# An antibody Fv against GroES: interface design review

The target was the co-chaperonin GroES, from a eukaryote: MAKRLIPLLDRVLVEKIVAPTKSVGGIILPESAVSKINEAKVLAVGPGRRAAQNGDLIPMGVKVGDSVLLPDYGGQKVDLGDKDKELFLYSDQEILGVVESN

The starting antibody Fv was: VH: QVQLQQSGPRLVRPSQTLSLTCAISGDSIKEDFVGWSWIRQSPSRGLEWLGRTEFLFGWLDDYAVSVKSRITVNPDTSRNQFTLQLNSVTPEDTALYYCARQVQVGSYYSWYFDYWGQGTLVTVSS VL: QSALTQPASVSGSPGQSITISCTGTSSDFGYGFSVSWYQQHPDKAPKVLLYEVNKRASGVSSRFSGSKSGNTASLTISGLQAEDQADYHCSSETRNFESVFGGGTKLTVL

Folding the sequences together gives this model.
């Protein structure tokens, strides 16, 4: 049963790239040996925050479809019914940058 | 070179079900950030969006309130196509029917229709 | 009946600028006020001109521009040409995840 999440304010829904926990051949790797993958795909973007002084939207720094670099911490894990996906909400300010794929 | 090719009957009797098919080439029906919609057009109502299917953690459907009790939009991944099924039609369902691709852009839940089918004029009469 | 209100018709002379309005409620424009505009010539499917209020689709002339103020979006066509004579439709995504269209505007180039 599919669920839809619409991020509010400057929040961004991302799907983290799941790091493999097993080597080729099925051996379970210790967590310390697994490369950290801090890249994620942007699935949904909030409308942005409004400036306190005049109510103008502050532009979001990312768009749907971007690959982004995340910090080591932060984000709120989200369960939308697909256990195979690592979904998180981050604020726009927490996202470190957009990774160009060209 | 996304192309949408429509097919289906052009005459349907009242109380029957209107069924139309939209075949997709140059794109996958499961493409991320894409929705697949049916829209109709009549002189009295102008353009009227009927419904959409999209693949997001499974198939997610949205339907216009005016037809919600009678409509189904069905994806067919094996044939890369989607169908409109509108039950219990009346002469007021007479219209030019389009399928269209919607692309999600930029900010949250923002779509626009970038590719349209050729249109199918469906007449509902005895 | 359309959720978005457009004038039924507008007219202009070659070389002039015209503006077509599209008005709704905040709910009609959803969470981000994402408006798109479509041009439709007789017997043709609509073709996207603008999306996200003011971004031009690929291949669309810079004579087409968009703006918003409050709950009204506007399409401006500068330097009118005979081939601009067509129907123009606005569209938005509502808070209820529906797509809605304006009633359409017939542009006549005199």
């Amino acid at each position: 049963m599919a669920k839809r999440l619409i991020p509010l304010l400057d929040r961004v829904l991302v799907e983290k790239i799941v790091a493999p926990t097993k080597s080729v051949g099925g051996i379970i790797l210790p967590e310390s040996a697994v490369s950290k993958i801090n890249e994620a795909k942007v699935l949904a973007v909030g409308p942005g925050r409004r400036a306190a002084q005049n109510g103008d939207l502050i532009p979001m720094g990312v768009k749907v479809g971007d690959s982004v670099l995340l910090p080591d911490y932060g984000g709120q894990k989200v369960d939308l019914g697909d256990k195979d996906k690592e979904l998180f909400l981050y604020s726009d300010q927490e996202i470190l940058g957009v990774v160009e794929s060209n | 070179q996304v192309q949408l090719q429509q097919s289906g009957p052009r005459l349907v009797r009242p109380s029957q079900t209107l069924s139309l098919t939209c075949a997709i080439s140059g794109d996958s029906i499961k493409e991320d950030f894409v929705g697949w919609s049916w829209i109709r057009q009549s002189p009295s109502r102008g353009l009227e969006w009927l419904g959409r299917t999209e693949f997001l953690f499974g198939w997610l459907d949205d339907y216009a309130v005016s037809v919600k009790s009678r409509i189904t939009v069905n994806p067919d991944t094996s044939r890369n196509q989607f169908t409109l099924q509108l039950n219990s039609v009346t002469p007021e369902d007479t219209a030019l029917y389009y399928c269209a691709r919607q692309v999600q852009v930029g900010s949250y839940y923002s779509w626009y229709f970038d590719y349209w089918g050729q249109g199918t004029l469906v007449t509902v009469s005895s | 009946q359309s959720a978005l209100t457009q004038p039924a018709s507008v007219s202009g002379s070659p070389g002039q600028s015209i503006t077509i309005s599209c008005t709704g409620t905040s709910s009609d424009f959803g969470y981000g006020f994402s408006v798109s505009w479509y041009q439709q010539h007789p017997d043709k499917a609509p073709k996207v001109l603008l999306y996200e209020v003011n971004k031009r689709a690929s291949g669309v002339s810079s004579r087409f521009s968009g703006s918003k103020s409050g709950n009204t979006a506007s399409l401006t066509i500068s330097g009118l040409q005979a081939e601009d004579q067509a129907d123009y439709h606005c569209s938005s995504e509502t808070r209820n995840f529906e797509s809605v269209f304006g009633g359409g505007t017939k542009l006549t180039v005199l």

Binder residues carry H: or L: for the heavy or light chain and are numbered sequentially along each. Unprefixed residues belong to the target. All structures and binding outcomes were predicted by computer, not measured.

The site combined nonpolar side chains with positive charges. In the starting model, H:Phe33 and H:Phe57 shared Leu43, while CDR-H3 lay against Ile6, Val45 and Val64. H:Asp32 formed a salt bridge with Lys41, and H:Glu54 and H:Asp62 paired with Arg4. Each candidate was compared with its parent sequence, the best design up to that point.

## 1. H:Y109K

H:Tyr109, in CDR-H3, rested against Ile6. Lysine was predicted to destabilize the complex and was not kept. The candidate could not be placed reliably, so the cause was uncertain, although a flexible, charged side chain would be a poor partner for isoleucine.

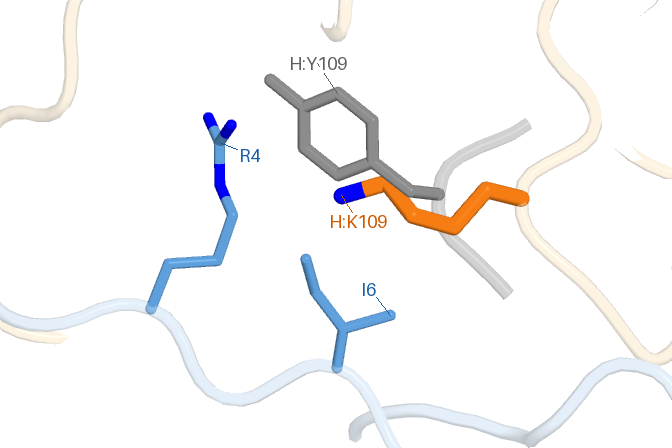
H:Y109K near Arg4 and Ile6, with the old side chain gray, the new one orange and target residues blue. The close-ups each come from a single predicted structure, whose polar contacts are dashed; the text goes by what most predictions agree on, which may be fewer bonds.

## 2. L:Y31W

L:Tyr31, in CDR-L1, only grazed Pro47. With tryptophan, predicted binding was essentially unchanged, and the parent sequence stayed. The larger ring reached Ile6, perhaps adding little because other binder rings already covered that residue.

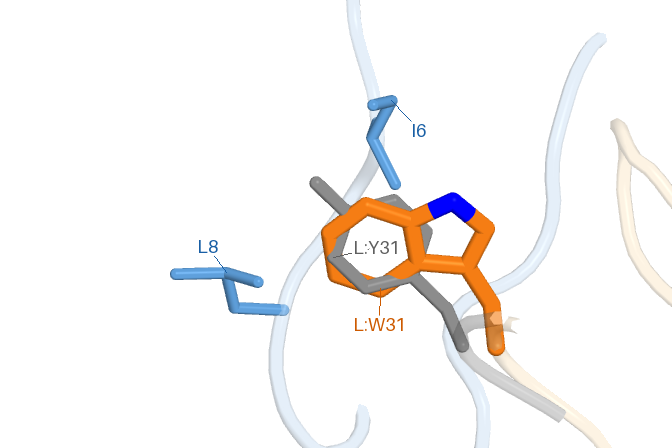
L:Y31W beside Ile6 and Leu8.

## 3. H:D32E/H:F57M/L:F33Y

H:Asp32 paired with Lys41, and H:Phe57 in CDR-H2 lay among Leu43, Leu80, Asp82, Lys85 and Leu87. L:Phe33 had no consistent partner. The combination was predicted to be harmless but offered no gain, and was set aside.

Glutamate preserved the salt bridge, methionine held only Lys85 and Leu87, and H:Phe33 lost Lys41. New packing of L:Tyr33 against Pro47 and Leu57 may have offset those losses.

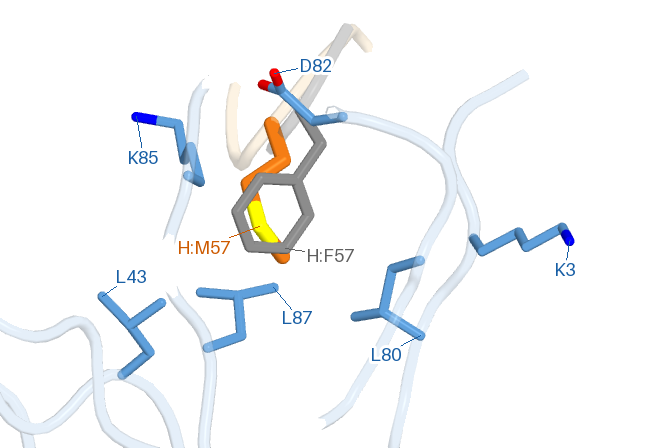
H:F57M among Leu43, Leu80, Lys85 and Leu87.

## 4. H:L60F/H:S107T/H:Y109F

H:Leu60, in CDR-H2, touched Ala2 and Arg4. In CDR-H3, H:Ser107 skimmed Val45 and Gly46, and H:Tyr109 met Ile6. Predicted binding improved, and this candidate became the parent sequence.

H:Phe60 spanned Ala2, Lys3 and Arg4, and threonine, with its extra methyl group, settled against Val45. H:Phe109 only brushed Ile6. Fuller packing at the first two positions plausibly helped, but no substitution was tested alone.

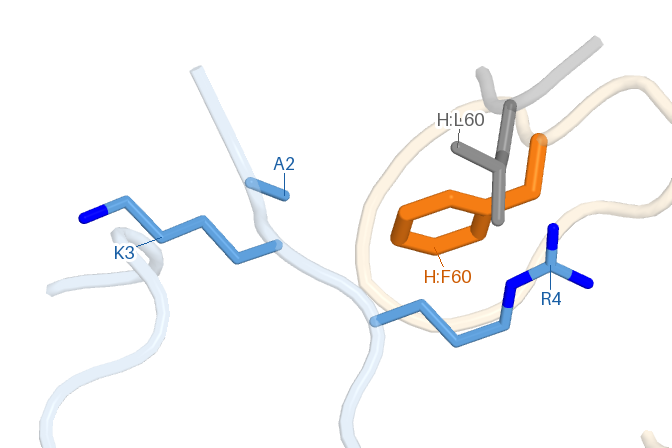
H:L60F alongside Ala2, Lys3 and Arg4.

## 5. H:G58F/H:Q104W/L:Y31F

H:Gly58 lightly touched Ala2, H:Gln104 lay on Val64, and L:Tyr31 now rested on Pro47. The set was predicted to destabilize the complex severely and was discarded. No dependable binding geometry emerged. Bulky rings replacing glycine and glutamine may have crowded the interface or reshaped the heavy-chain loops.

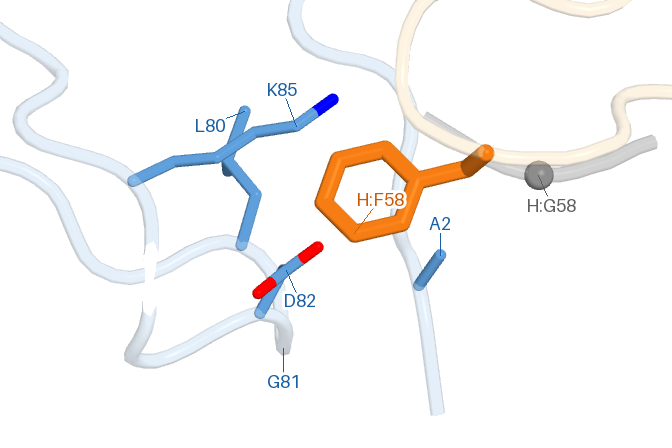
H:G58F near Ala2, Leu80, Gly81 and Asp82.

## 6. H:F33R/H:F57W/H:F60E

H:Phe33, in CDR-H1, covered Lys41, Leu43, Val64 and Gly65. H:Phe57 contacted Ala2, Leu13, Leu43, Leu80 and Lys85, and H:Phe60 lined Ala2 through Arg4. Predicted binding was greatly reduced, so the parent sequence stood.

The new contacts could not be assigned. Arginine near Lys41 and Leu43 would bring like charges together and weaken nonpolar packing, but either accompanying substitution could also have contributed.

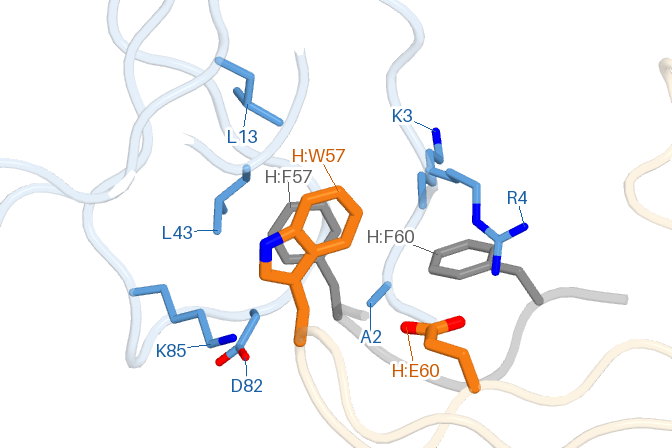
H:F57W/H:F60E with Ala2 through Arg4, Leu13 and Leu43.

## 7. H:D32E/H:F57M/H:F60Y

H:Asp32 bridged to Lys41, H:Phe57 occupied the leucine-rich patch, and H:Phe60 lay along the target's N-terminus. Predicted binding stayed about level, and nothing was carried forward.

Glutamate kept its bridge, while methionine again reached only Lys85 and Leu87, and H:Phe33 lost Lys41. H:Tyr60 retained the ring packing and hydrogen-bonded to the Lys3 backbone, and H:Glu54 regained its bridge to Arg4. These polar gains may have balanced the thinner packing.

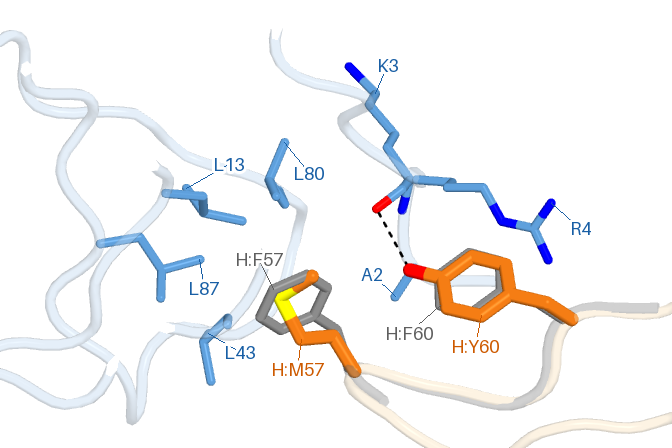
H:F57M/H:F60Y with Lys3, Arg4, Leu80 and Leu87.

## 8. H:F33L/H:D61G/L:F97Y

H:Phe33 sat over the Leu43 and Val64 surface, H:Asp61 grazed Arg4, and L:Phe97 in CDR-L3 touched Ile6. The substitutions were predicted to be harmful and were dropped. The modelled placement was too uncertain to explain why. Leucine may have covered less surface than the ring, or glycine may have loosened CDR-H2.

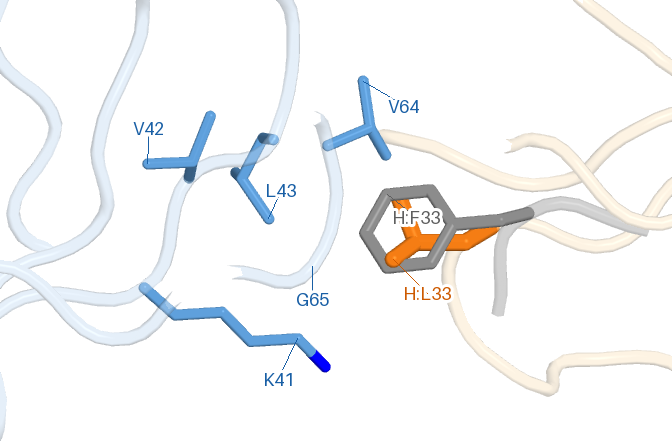
H:F33L facing Lys41, Leu43, Val64 and Gly65.

## 9. H:Q104F

H:Gln104, in CDR-H3, leaned against Val64. Phenylalanine reduced predicted binding and was rejected. It gave no trustworthy arrangement to inspect. Together with the tryptophan in candidate 5, this suggested that the position accommodated rigid rings poorly, despite its nonpolar neighbor.

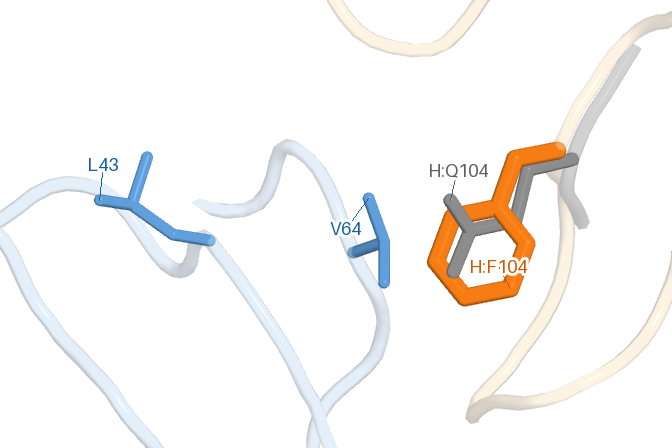
H:Q104F next to Leu43 and Val64.

## 10. H:G106S/L:Y31M/L:G32Y

H:Gly106 shared a backbone hydrogen bond with Val64, L:Tyr31 touched Pro47, and L:Gly32 skimmed Leu57. The candidate was predicted to bind about as well as the parent sequence, which was retained.

Serine kept the backbone bond, and methionine kept the Pro47 contact. L:Tyr32 hydrogen-bonded to the Val45 backbone and lay against Gly46 and Pro47. The contacts did not explain why these additions brought no benefit.

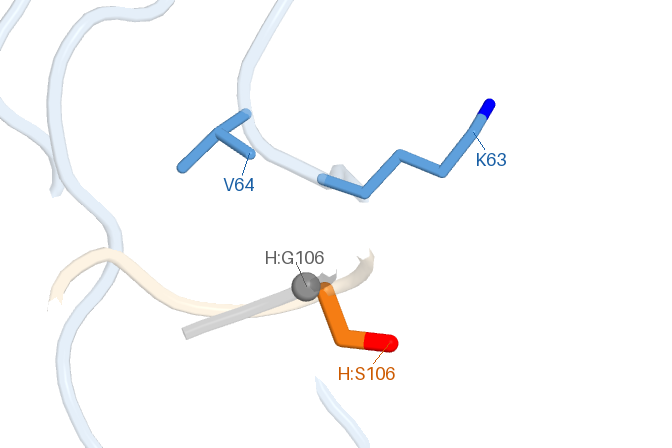
H:G106S beside Lys63 and Val64.

## 11. H:F57H/H:G58F/H:T107W

H:Phe57 lay in the leucine patch, H:Gly58 just reached Ala2, and H:Thr107 rested on Val45. Together the substitutions were predicted to destabilize the complex, and none was kept.

H:Phe58 met Ala2, Gly81 and Asp82, H:Trp107 spread across Val45, Pro47, Pro59 and Met60, and H:Tyr108 gained Pro47. The more polar histidine, however, touched only Lys85. Losing the leucines may have outweighed the new packing, though the added bulk could also have caused strain.

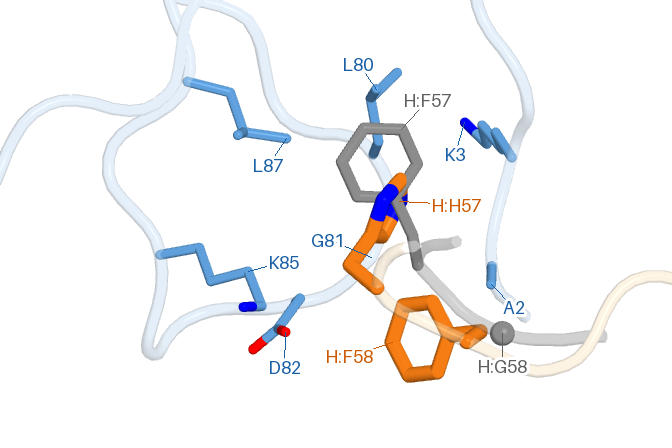
H:F57H/H:G58F near Ala2, Leu80, Asp82 and Lys85.

## 12. H:F57Y

H:Phe57 contacted Ala2, Leu13, Leu43, Leu80 and Lys85 through packing alone. Tyrosine was predicted to stabilize the complex and entered the parent sequence.

Its ring lay against Ala2, Lys3, Leu13, Leu80, Asp82, Lys85 and Leu87, and it hydrogen-bonded to the backbones of Lys3 and Leu5. H:Tyr108 also picked up Gly46. This gain belonged to a single substitution, probably because the hydroxyl found polar partners while the ring stayed among leucines.

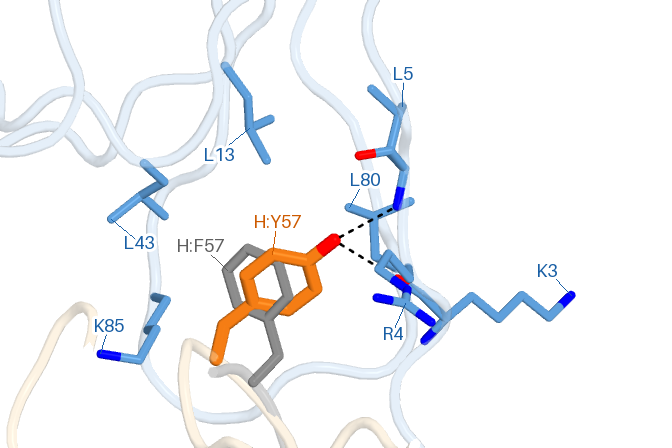
H:F57Y with Lys3, Leu5, Leu13 and Leu80.

## 13. H:D32E/L:E93N/L:F97L

H:Asp32 paired with Lys41. In CDR-L3, L:Glu93 made no persistent contact and L:Phe97 touched Ile6. The combination was predicted to be helpful and became the parent sequence.

Glutamate and leucine kept the same partners, and asparagine still had none. Elsewhere, H:Glu54 bridged to Arg4, H:Phe109 gained Pro47, and H:Tyr108 exchanged Gly46 for Arg4. The benefit may therefore have come from the loops settling differently, with no individual substitution identifiable as the cause.

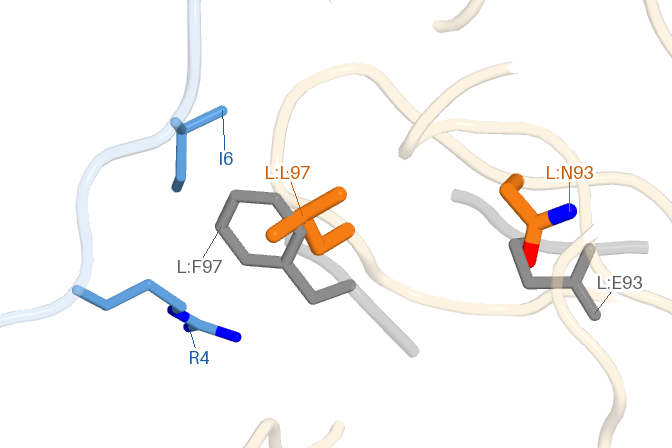
L:E93N/L:F97L with Arg4 and Ile6.

## 14. H:G58A/H:D61T/L:Y31K

H:Gly58 grazed Ala2, the H:Asp61 backbone hydrogen-bonded to Arg4, and L:Tyr31 covered Pro47. Predicted binding was reduced, leaving the parent sequence in place.

Alanine still only skimmed Ala2, threonine lost the hydrogen bond, and H:Phe60 lost Ala2, although L:Leu97 gained Arg4. L:Lys31 lay against the similarly charged Arg50. A looser hold on the N-terminus and charge repulsion were both plausible causes.

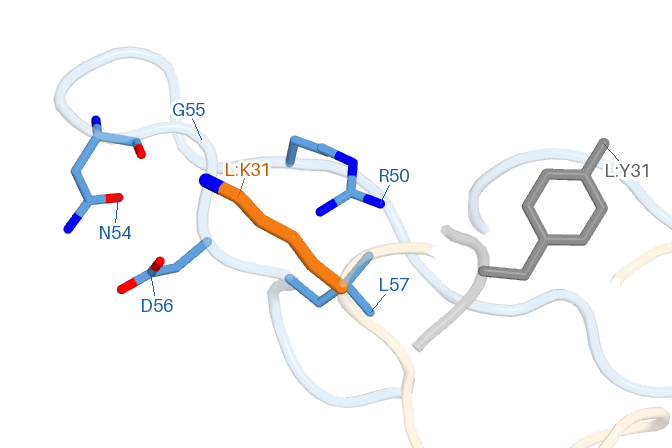
L:Y31K near Arg50 and Leu57, with the old binder superimposed on the new pose.

## 15. H:Y57F/H:F60E/H:T107S

H:Tyr57 linked the leucine patch to the Lys3 and Leu5 backbones, H:Phe60 lined Ala2 through Arg4, and H:Thr107 touched Val45 and Gly46. This candidate was predicted to be strongly destabilizing and was abandoned.

Phenylalanine stayed among leucines but lacked the hydrogen bonds. Glutamate touched only Arg4, and serine only Val45. L:Leu97 also lost Ile6, and L:Arg95 approached the positive Arg50. Weakening neighboring holds on the N-terminus together probably contributed.

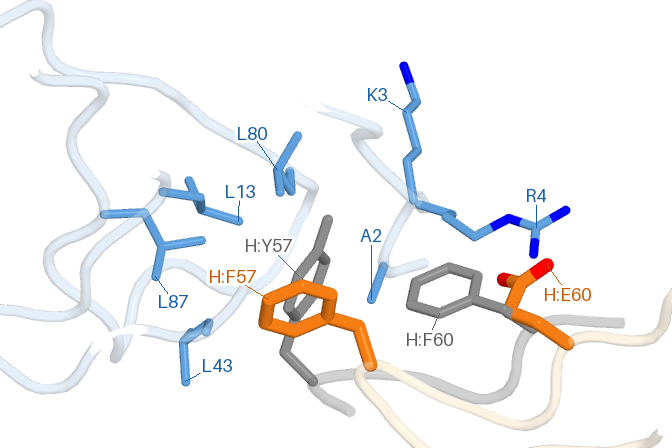
H:Y57F/H:F60E with Ala2 through Arg4, Leu13 and Leu80.

## 16. H:F33W/H:Y57I/L:Y31S

H:Phe33 covered Leu43, Val64 and Gly65, H:Tyr57 held the leucines and N-terminal backbone, and L:Tyr31 met Pro47. The substitutions were predicted to be harmful and were not adopted.

Tryptophan added Lys41 packing and a hydrogen bond to the Leu43 backbone, and the serine backbone bonded to Arg50. Isoleucine reached only Leu80, so losing the H:Tyr57 interactions likely outweighed those additions.

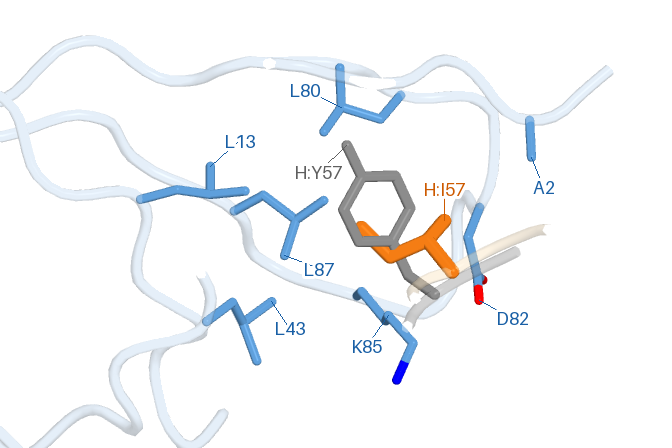
H:Y57I among Leu13, Leu43, Leu80 and Leu87.

## 17. H:F60S/H:F109V/L:Y31N

H:Phe60 lay along Ala2 through Arg4, H:Phe109 touched Ile6 and Pro47, and L:Tyr31 shared Pro47. Predicted binding fell, and the parent sequence was kept.

Serine hydrogen-bonded to the Ala2 backbone, valine only brushed Ile6, and asparagine shifted to Leu57. H:Trp59 gained a backbone bond with Ala2, and H:Asp61 reached Met1. H:Tyr108 gained Gly46 but lost Arg4, Ile6 and its backbone bond with Val45, suggesting that the removed rings had also helped seat CDR-H3.

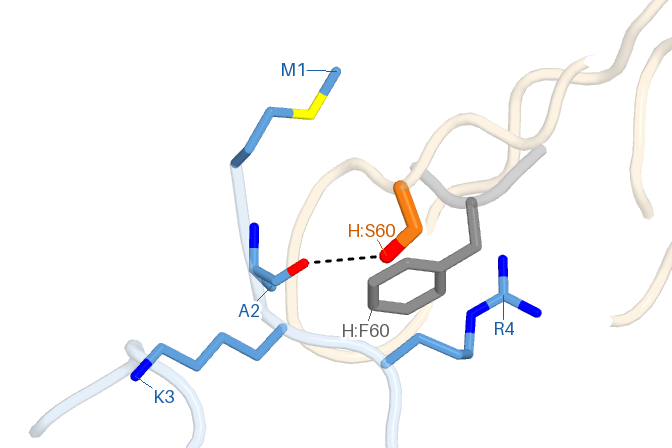
H:F60S alongside Met1 through Arg4.

## The resulting design

Candidate 13 was the best overall: VH: QVQLQQSGPRLVRPSQTLSLTCAISGDSIKEEFVGWSWIRQSPSRGLEWLGRTEFLYGWFDDYAVSVKSRITVNPDTSRNQFTLQLNSVTPEDTALYYCARQVQVGTYFSWYFDYWGQGTLVTVSS VL: QSALTQPASVSGSPGQSITISCTGTSSDFGYGFSVSWYQQHPDKAPKVLLYEVNKRASGVSSRFSGSKSGNTASLTISGLQAEDQADYHCSSNTRNLESVFGGGTKLTVL

It carried H:D32E/H:F57Y/H:L60F/H:S107T/H:Y109F/L:E93N/L:F97L. Its interface was modelled with confidence, and its predicted binding was far better than that of the starting Fv.

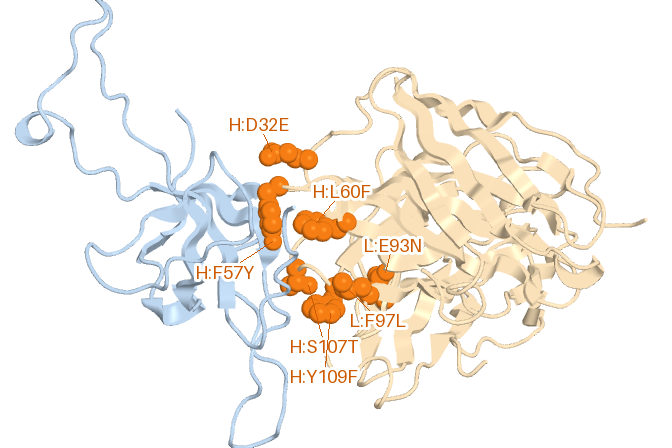
The final complex, with the target pale blue, the binder pale orange and side chains differing from the start as orange spheres.

## What the predictions favored

The clearest preference was for H:Tyr57, which combined a ring against Leu13, Leu80 and Leu87 with hydrogen bonds to the Lys3 and Leu5 backbones. Grouped substitutions gave less direct support for aromatic residues at H:60 along the N-terminus, H:33 over Leu43 and Val64, and H:109 beside Ile6.

The favored design also placed H:Thr107 on Val45, and H:Tyr108 and L:Leu97 on Ile6, with backbone bonds from H:Gly106 to Val64 and H:Tyr108 to Val45. Acidic side chains met the target's positive charges: H:Glu32 at Lys41, and H:Glu54 and H:Asp62 at Arg4.

The predictions disfavored lysine at H:109 and phenylalanine at H:104, each tested alone. They also went against combinations that replaced H:Gly58 or put small polar or charged residues at H:60 or L:31. Extra contacts elsewhere brought no predicted improvement in any candidate that gave up the tyrosine or phenylalanine ring at H:57.